# Minibinder variants against a bacterial tautomerase

Target, a bacterial tautomerase: MPHLQFEFNRSLTDSDKIEFAEDVRQLFSDVMDTGTDHISISIREYGTYNLSIGRADEPKKGIAVVNADIREGRTMEQRRTLCLGFMDLIEDRWNLPKEQMYVTLTEHKGEDFHLLERYLASWQEGEDPLAD

Starting minibinder: SEVPTEEELAVLNRKLAAVIALFEKYKRRSREGASFDDLEVVLQQIAAALEPAREAAAGSRASRSRVNRVGIRYYTLVSLYNRAREEDRRRQ

Co-folded model of the target and the binder:
């Protein structure tokens, strides 16, 4: 059950946010081999100069910062593909070049993720905690 | 135009449903341990199924946007496949 956080230095339309969240959940599902029901997404809007990236010296062109809190165990290939996928979705929807983006992943132990009254760890015997 | 007709939308939905079914086939085969060669065949099937969807979407901007978003999913899977296959070769 990941928590995916997207920060933009502009206002976004409601329809863009709804569609983007759907696309992000689908991307995560496709790359990380899991269902979409337990994917948490935050979208945060800031003023133009509330975000900056040192190499992206024109905040008025737009800035996006992303952090994905994910469970340990995915391969480097999956993690790298996920990060590139986030950038592709942002670039396609808002025409923001990748030079204006910054993406990080934070891995956590499965037991630090809670799904209702249970952990994501294997202590729930015989069932995949990520099953739809 | 900006928006498809009802008939255009129905055709597009059918073509995209075929593409989505192939994404699910890819996921299933991958979970079952299919070889990289077998998975590549499914990726080729997805690419082939995208062409009729692009044709069905040509008449409206909204439809072209939908197909482009599905194309990004395809590109994402191809990128994952390529990275995983390259890593596998290095470990042999």
């Amino acid at each position: 059950m990941p928590h995916l956080q997207f920060e933009f230095n502009r206002s976004l339309t409601d329809s863009d946010k709804i569609e983007f969240a759907e696309d992000v959940r689908q991307l995560f599902s496709d790359v990380m081999d899991t269902g979409t029901d337990h994917i948490s997404i935050s979208i945060r809007e800031y003023g133009t100069y509330n975000l900056s990236i040192g190499r992206a010296d024109e905040p008025k062109k737009g800035i996006a910062v992303v952090n994905a809190d994910i469970r340990e165990g995915r391969t480097m290939e999956q993690r790298r593909t996920l990060c590139l996928g986030f950038m592709d979705l942002i670039e396609d929807r808002w025409n923001l070049p990748k030079e204006q983006m910054y993406v990080t992943l934070t891995e956590h132990k499965g037991e630090d993720f809670h799904l209702l009254e249970r952990y994501l760890a294997s202590w729930q015997e015989g069932e995949d905690p990520l099953a739809d | 135009s900006e928006v498809p007709t009802e008939e255009e939308l129905a055709v597009l939905n059918r073509k995209l449903a075929a593409v989505i079914a192939l994404f699910e086939k890819y996921k299933r085969r991958s979970r079952e341990g299919a070889s990289f060669d077998d998975l590549e065949v499914v990726l080729q099937q997805i690419a082939a199924a995208l062409e009729p969807a692009r044709e069905a979407a040509a008449g409206s901007r909204a439809s072209r946007s939908r197909v482009n978003r599905v194309g990004i999913r395809y590109y994402t899977l191809v990128s994952l496949y390529n990275r995983a296959r390259e890593e596998d070769r290095r470990r042999q």

All structures here are computed models, and all binding outcomes are predictions rather than measurements.

## p.Lys27Thr/p.Arg69Gln/p.Arg73Lys

Binder Lys27 (helix 1) and Arg73 (helix 3) form salt bridges with target Asp30, while binder Arg69 pairs with target Glu19 and Asp23. The modelled interaction gets much weaker, and no reliable pose emerges. Removing two positive charges opposite this acidic face probably contributes.

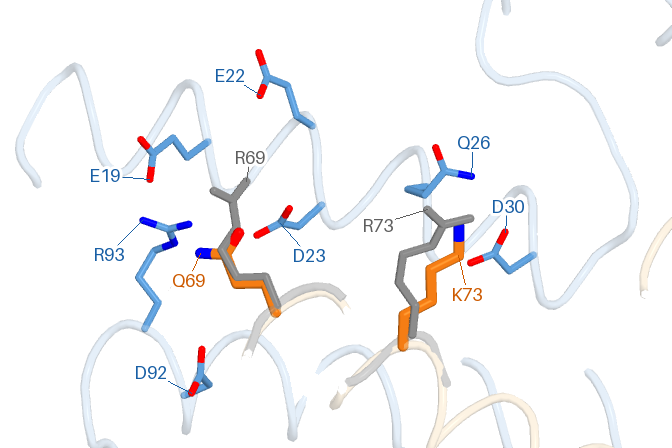
Substitutions p.Arg69Gln/p.Arg73Lys overlaid on the earlier pose, with old side chains gray, new ones orange and target residues, including Asp23 and Asp30, blue. In every panel, a dashed line is a polar contact in that particular model; the text counts only contacts that most of the models share.

## p.Arg73Leu/p.Glu87Arg

Besides bridging to target Asp30, binder Arg73 rests against target Gln26; binder Glu87 lies beside the like-charged target Glu77. The predicted effect is strongly negative. Placement is uncertain, but the lost bridge may outweigh any relief of repulsion.

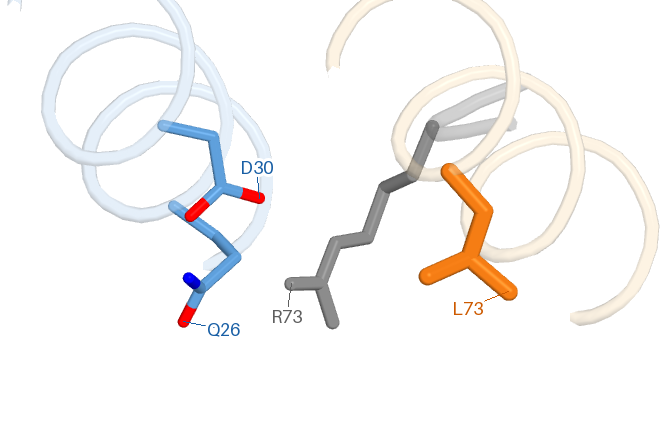
Substitution p.Arg73Leu beside target Gln26 and Asp30.

## p.Arg73Asn/p.Arg83Lys

Binder Arg73 changes again, now with Arg83, which contacts target Glu77 and Arg80 and hydrogen-bonds to Thr81. This variant is expected to be a much weaker binder. It has no dependable pose, perhaps because short, neutral asparagine cannot replace the bridge to target Asp30.

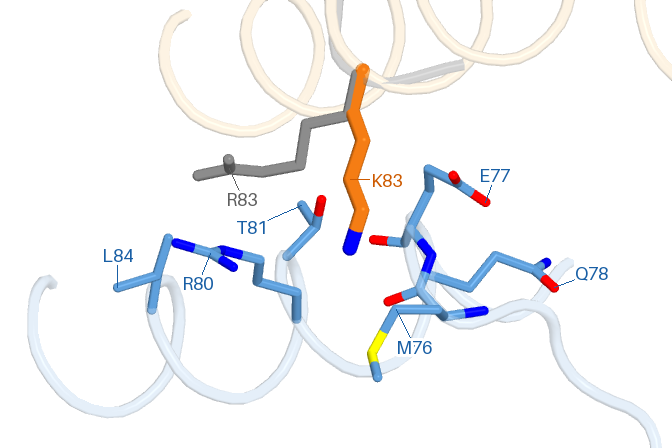
Substitution p.Arg83Lys on the earlier pose, near target Glu77, Arg80 and Thr81.

## p.Lys27Arg/p.Leu80Arg

Binder Lys27 pairs with target Asp30, and binder Leu80 (helix 3) nestles among target Val31, Glu77, Gln78 and Thr81. The pair is predicted to be very harmful. The pose is unresolved; a long, charged side chain probably suits leucine's niche poorly.

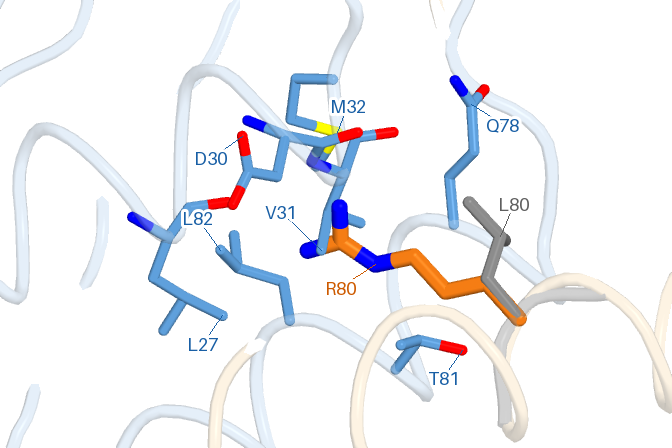
Substitution p.Leu80Arg on the earlier pose, near target Val31, Gln78 and Thr81.

## p.Ile72Asn/p.Glu87Asn

On binder helix 3, Ile72 leans on target Asp92, and Glu87 on target Glu77. These substitutions are expected to hurt. Without a trustworthy pose, the loss of isoleucine's nonpolar surface is only a possible explanation.

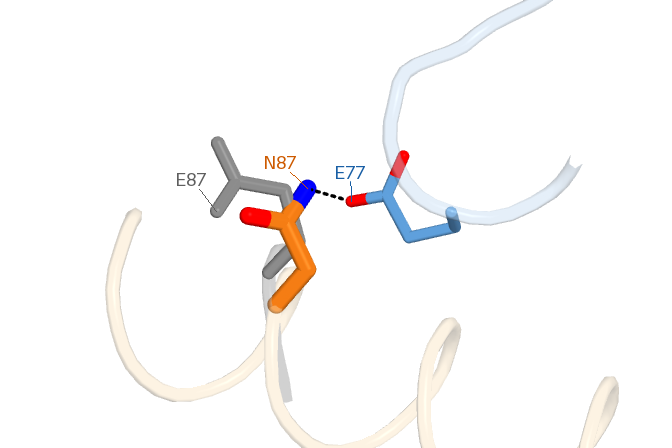
Substitution p.Glu87Asn beside target Glu77.

## p.Phe23Ile/p.Arg83Ala

Binder Phe23 (helix 1) has no lasting target contact, while binder Arg83 touches target Glu77, Thr81 and the positively charged Arg80. The modelled interaction gets much stronger, and this replaces the start as the working design.

Binder Ala83 still contacts target Glu77, and binder Ile23 grazes target Asp30. Elsewhere, binder Ser65 gains a hydrogen bond to target Asp92 and binder Arg31 reaches target Pro129, while binder Ile72 and Glu87 lose their contacts. Relief of repulsion from target Arg80 may help, though neither substitution is tested alone.

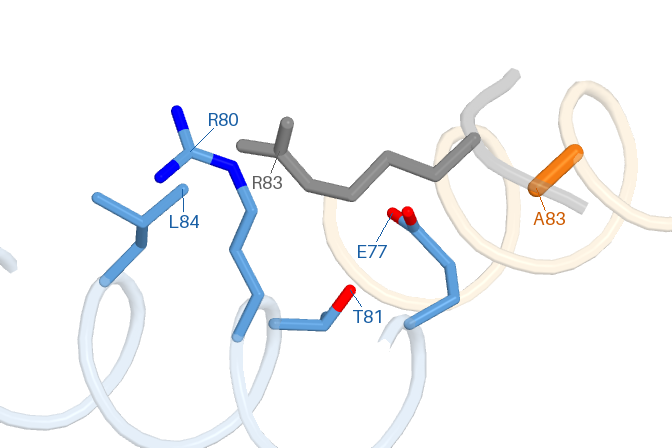
Substitution p.Arg83Ala near target Glu77, Arg80 and Thr81.

## p.Arg69Leu/p.Arg73Glu/p.Leu80Lys

Binder Arg69 and Arg73 bridge to target Asp23 and Asp30 respectively; binder Leu80 contacts target Val31, Gln78 and Thr81. The predicted effect is sharply negative, with no credible pose. Glutamate probably repels target Asp30, and lysine brings charge into a partly nonpolar niche.

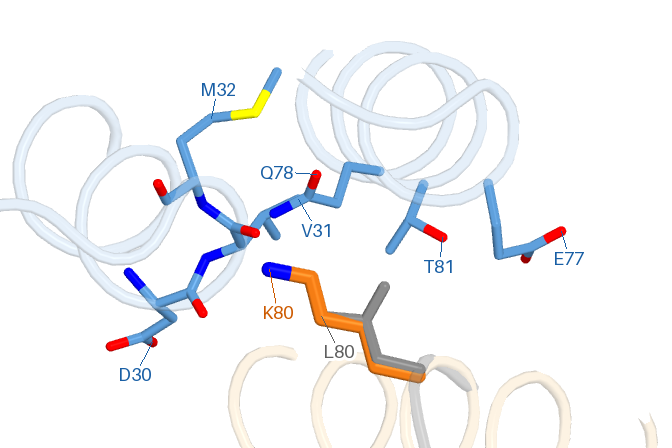
Substitution p.Leu80Lys on the earlier pose, near target Val31, Gln78 and Thr81.

## p.Leu16Ile/p.Thr76Ala

Binder Leu16 (helix 1) lacks a consistent target contact, whereas binder Thr76 (helix 3) sits against target Leu27, Val31 and Thr81. A much weaker binder is expected. The complex is poorly defined, leaving either substitution a possible cause.

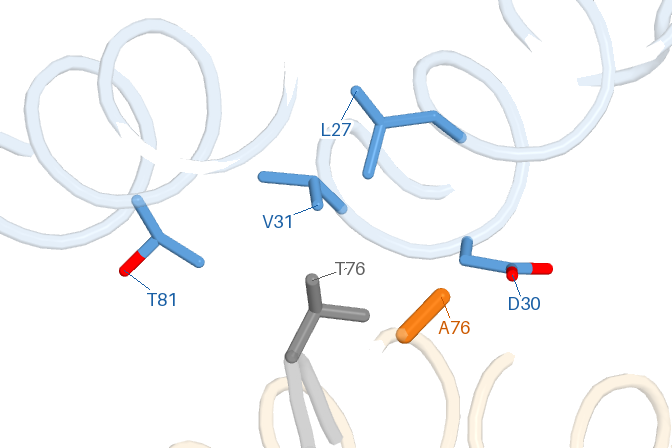
Substitution p.Thr76Ala on the earlier pose, near target Leu27, Val31 and Thr81.

## p.Thr76Ala/p.Ser79Thr

The same trimming of binder Thr76 accompanies a change at Ser79, which only brushes target Thr81. The modelled interaction weakens greatly, and placement is unreliable. A branched side chain at position 79 could sit awkwardly in the helix, though the two effects cannot be separated.

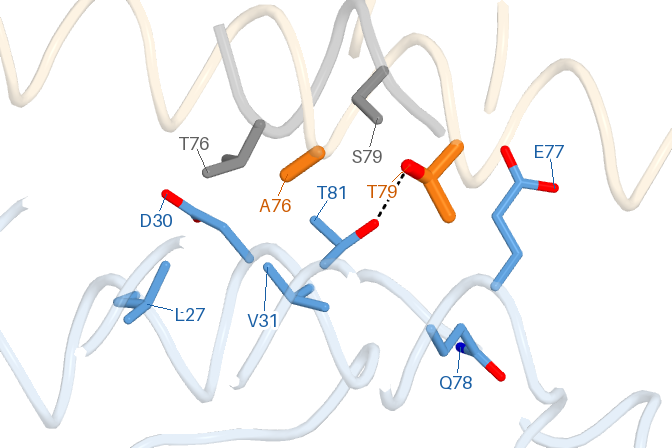
Substitutions p.Thr76Ala/p.Ser79Thr near target Leu27, Val31 and Thr81.

## p.Ser65Phe/p.Leu77Val

On binder helix 3, Ser65 hydrogen-bonds to target Asp92, and Leu77 just reaches target Asp30. The combination is predicted to be very harmful, and the binder finds no settled position. Phenylalanine cannot keep the hydrogen bond, and its bulk may crowd this polar patch.

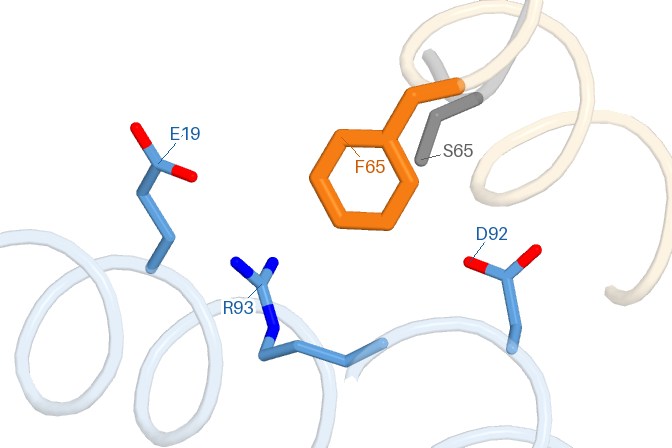
Substitution p.Ser65Phe on the earlier pose, near target Glu19, Asp92 and Arg93.

## p.Thr76Ala/p.Ser79Gln

Binder Thr76 and Ser79, both next to target Thr81, now become alanine and glutamine. This is expected to hurt badly. Again no pose is convincing, so the contacts cannot show whether one substitution or their combination is responsible.

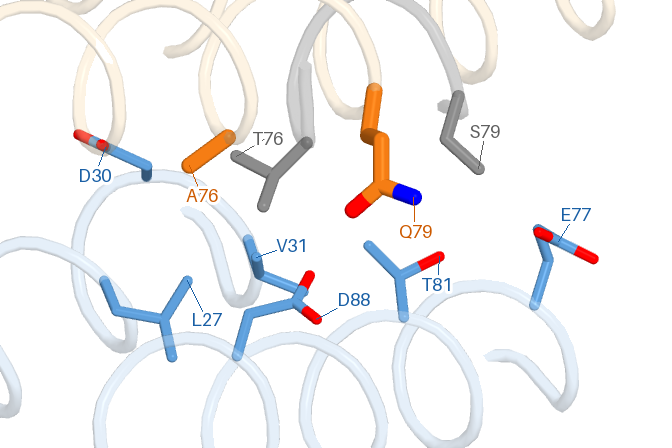
Substitutions p.Thr76Ala/p.Ser79Gln on the earlier pose, near target Leu27, Val31 and Thr81.

## p.Glu24Gln/p.Leu80Val/p.Ala83Leu

Binder Glu24 (helix 1) lies near the like-charged target Asp30. Binder Leu80 fills the niche at target Val31, Gln78 and Thr81, and binder Ala83 meets target Glu77. The predicted effect is strongly negative. The pose is doubtful, but valine may be too short for the niche, outweighing any benefit from removing a negative charge.

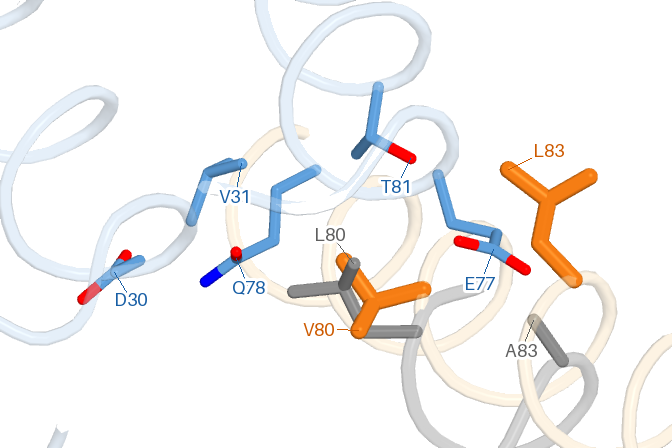
Substitutions p.Leu80Val/p.Ala83Leu near target Val31, Glu77, Gln78 and Thr81.

## p.Lys27Arg/p.Thr76Ala

Binder Lys27 bridges to target Asp30 and hydrogen-bonds to Ser29, while binder Thr76 contacts target Leu27, Val31 and Thr81. This variant is expected to be a stronger binder and becomes the working design.

Binder Arg27 keeps lysine's interactions and adds hydrogen bonds to the backbone of target Ser29 and Thr34. Binder Ala76 only skims threonine's former partners, but binder Asn68 and Leu77 now press against target Asp92 and Asp30 respectively. Arginine's extra hydrogen-bond donors are a plausible reason for the gain. Both substitutions also occur in earlier variants with weaker predicted binding, so the accompanying changes evidently matter.

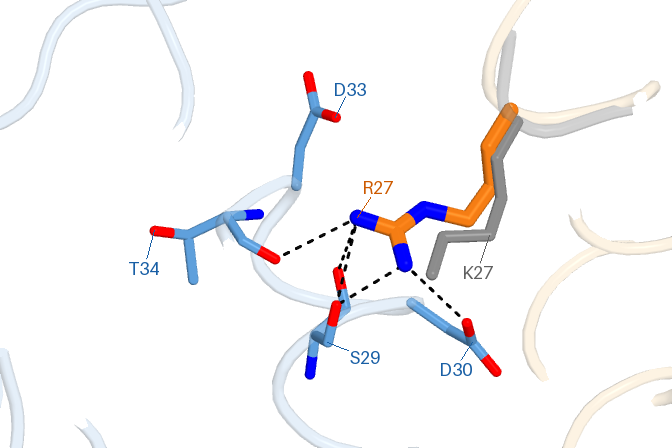
Substitution p.Lys27Arg beside target Ser29, Asp30, Asp33 and Thr34.

## p.Val11Leu/p.Arg27Lys/p.Ala62Ser

Binder Arg27 engages target Ser29, Asp30 and Thr34; binder Val11 (helix 1) and Ala62 (helix 3) have no regular target partners. The modelled interaction gets much weaker. The binder shifts, and none of the three new residues holds a target contact. Losing arginine's network is a likely cause, although the other substitutions could act indirectly.

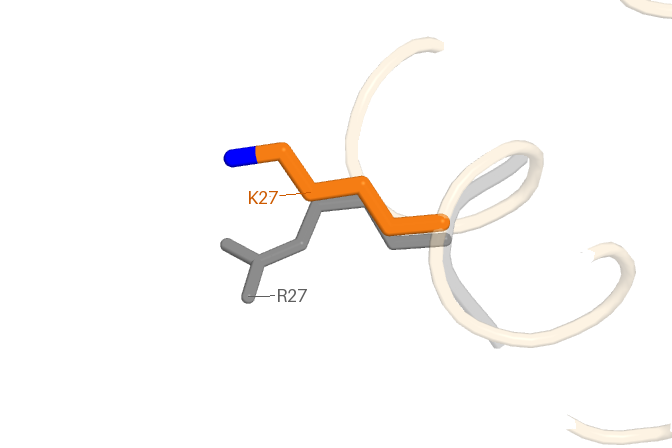
Substitution p.Arg27Lys, with the old binder overlaid on the new pose and no target residue near enough to draw.

## p.Arg31Lys/p.Arg69Gln/p.Ser79Gln

Binder Arg31 (helix 1) contacts target Asp33, Pro129 and the Glu127 backbone. Binder Arg69 bridges to target Asp23, and binder Ser79 grazes target Thr81. Together the substitutions are predicted to be harmful.

Binder Lys31 retains only target Asp33. Binder Gln69 trades the salt bridge for a hydrogen bond to target Asp92, and binder Gln79 rests on target Thr81. These gains may not repay the contacts lost at position 31.

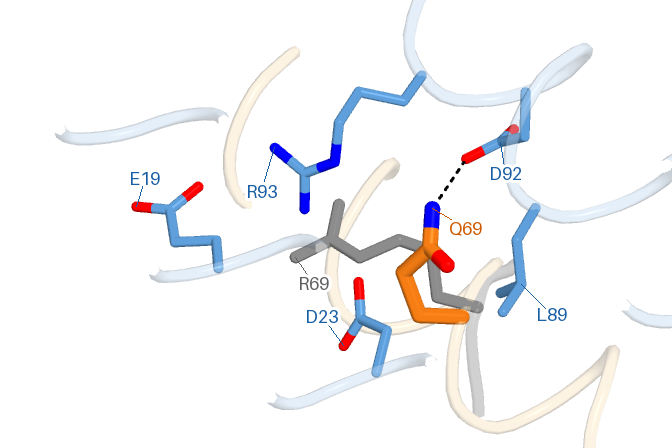
Substitution p.Arg69Gln near target Asp23, Asp92 and Arg93.

## p.Arg31His/p.Leu80His

Binder Arg31 forms a salt bridge with target Asp33, and binder Leu80 sits among target Val31, Glu77, Gln78 and Thr81. A much weaker binder is expected, with no well-defined placement. Mostly neutral histidine probably gives up the bridge at one position, and its polar ring may fit poorly at the other.

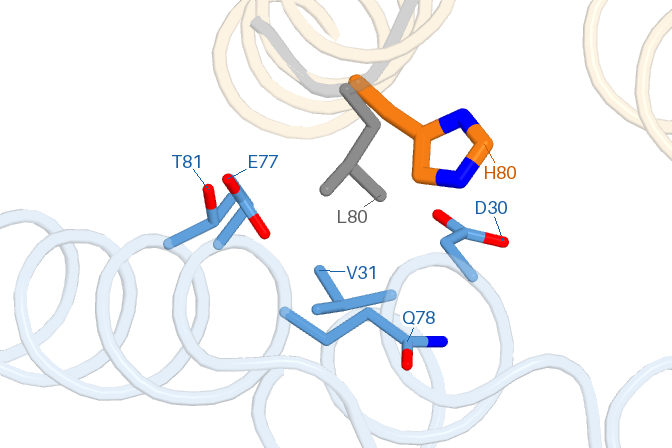
Substitution p.Leu80His on the earlier pose, near target Val31, Gln78 and Thr81.

## p.Ser30Lys/p.Arg69Val/p.Tyr75Arg

Binder Arg69 pairs with target Asp23 but also approaches the like-charged target Arg93. Binder Ser30 (helix 1) and Tyr75 (helix 3) make no persistent target contact. The predicted effect is positive, and all three substitutions enter the working design.

Binder Val69 lies against target Asp23 and Leu89, binder Arg75 brushes target Asp88, and binder Lys30 stays unengaged. Binder Asn68 loses its packing against target Asp92. Nonpolar contact and reduced repulsion may compensate for the lost bridge, and the added positive charges may suit the acidic surface; their shares are unresolved.

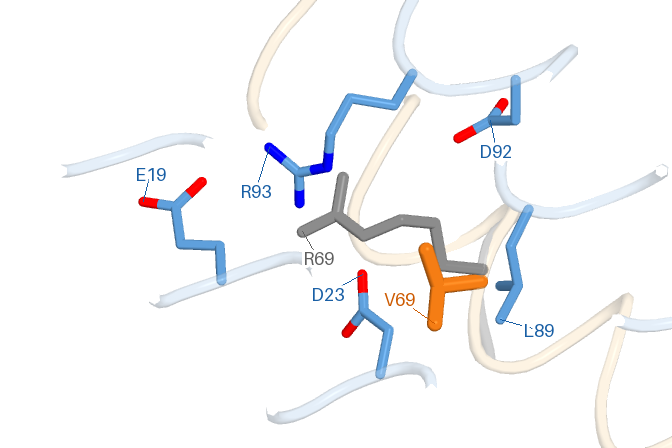
Substitution p.Arg69Val near target Asp23, Leu89 and Arg93.

## p.Arg27Met/p.Ala83Leu

Binder Arg27 holds its polar network with target Ser29, Asp30 and Thr34, while binder Ala83 touches target Glu77. The modelled interaction gets weaker. Binder Met27 leans on target Asp30 and Asp33 without the salt bridge or hydrogen bonds, which probably explains the decline. Binder Leu83 finds no partner beyond target Glu77.

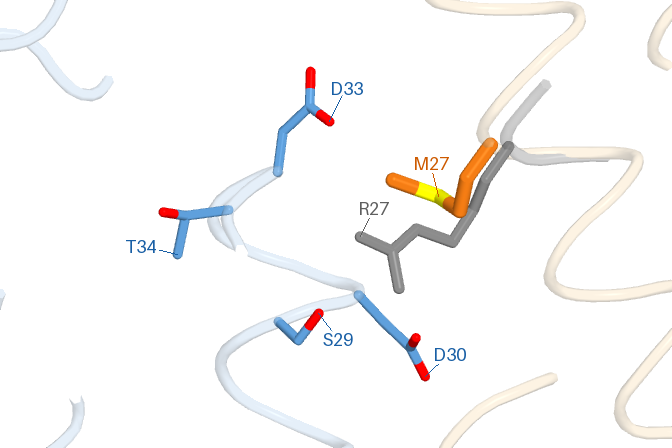
Substitution p.Arg27Met beside target Ser29, Asp30, Asp33 and Thr34.

## Final design: p.Phe23Ile/p.Lys27Arg/p.Ser30Lys/p.Arg69Val/p.Tyr75Arg/p.Thr76Ala/p.Arg83Ala

The best-ranked design has a confidently modelled interface and is expected to be a much stronger binder than the start.

Final minibinder: SEVPTEEELAVLNRKLAAVIALIEKYRRRKREGASFDDLEVVLQQIAAALEPAREAAAGSRASRSRVNVVGIRYRALVSLYNAAREEDRRRQ

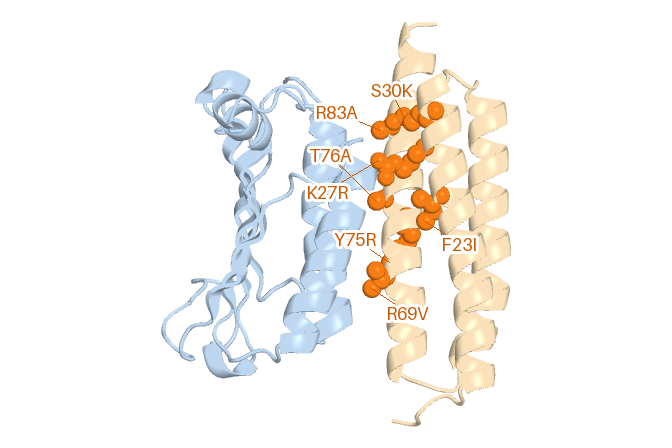
The final complex, with the target pale blue, the binder pale orange and side chains that differ from the start as orange spheres.

The predictions favor arginine at binder positions 27 and 73, both bridging to target Asp30, with the first also hydrogen-bonding to target Ser29 and Thr34 and the second to target Gln26. They favor leucine at binder position 80, in the niche beside target Val31, and nonpolar binder Val69 and Ile72 against target Leu89. Small, polar binder Ser65 and Asn68 supply hydrogen bonds to target Asp92, binder Leu77 rests on target Asp30, and alanine suffices at binder positions 76 and 83.

Because every variant combines substitutions, these preferences are inferences. The predictions argue against replacing either anchoring arginine, putting a charged, polar or shorter side chain at binder position 80, adding bulk at binder position 65, or placing positive charge at binder position 83, next to target Arg80.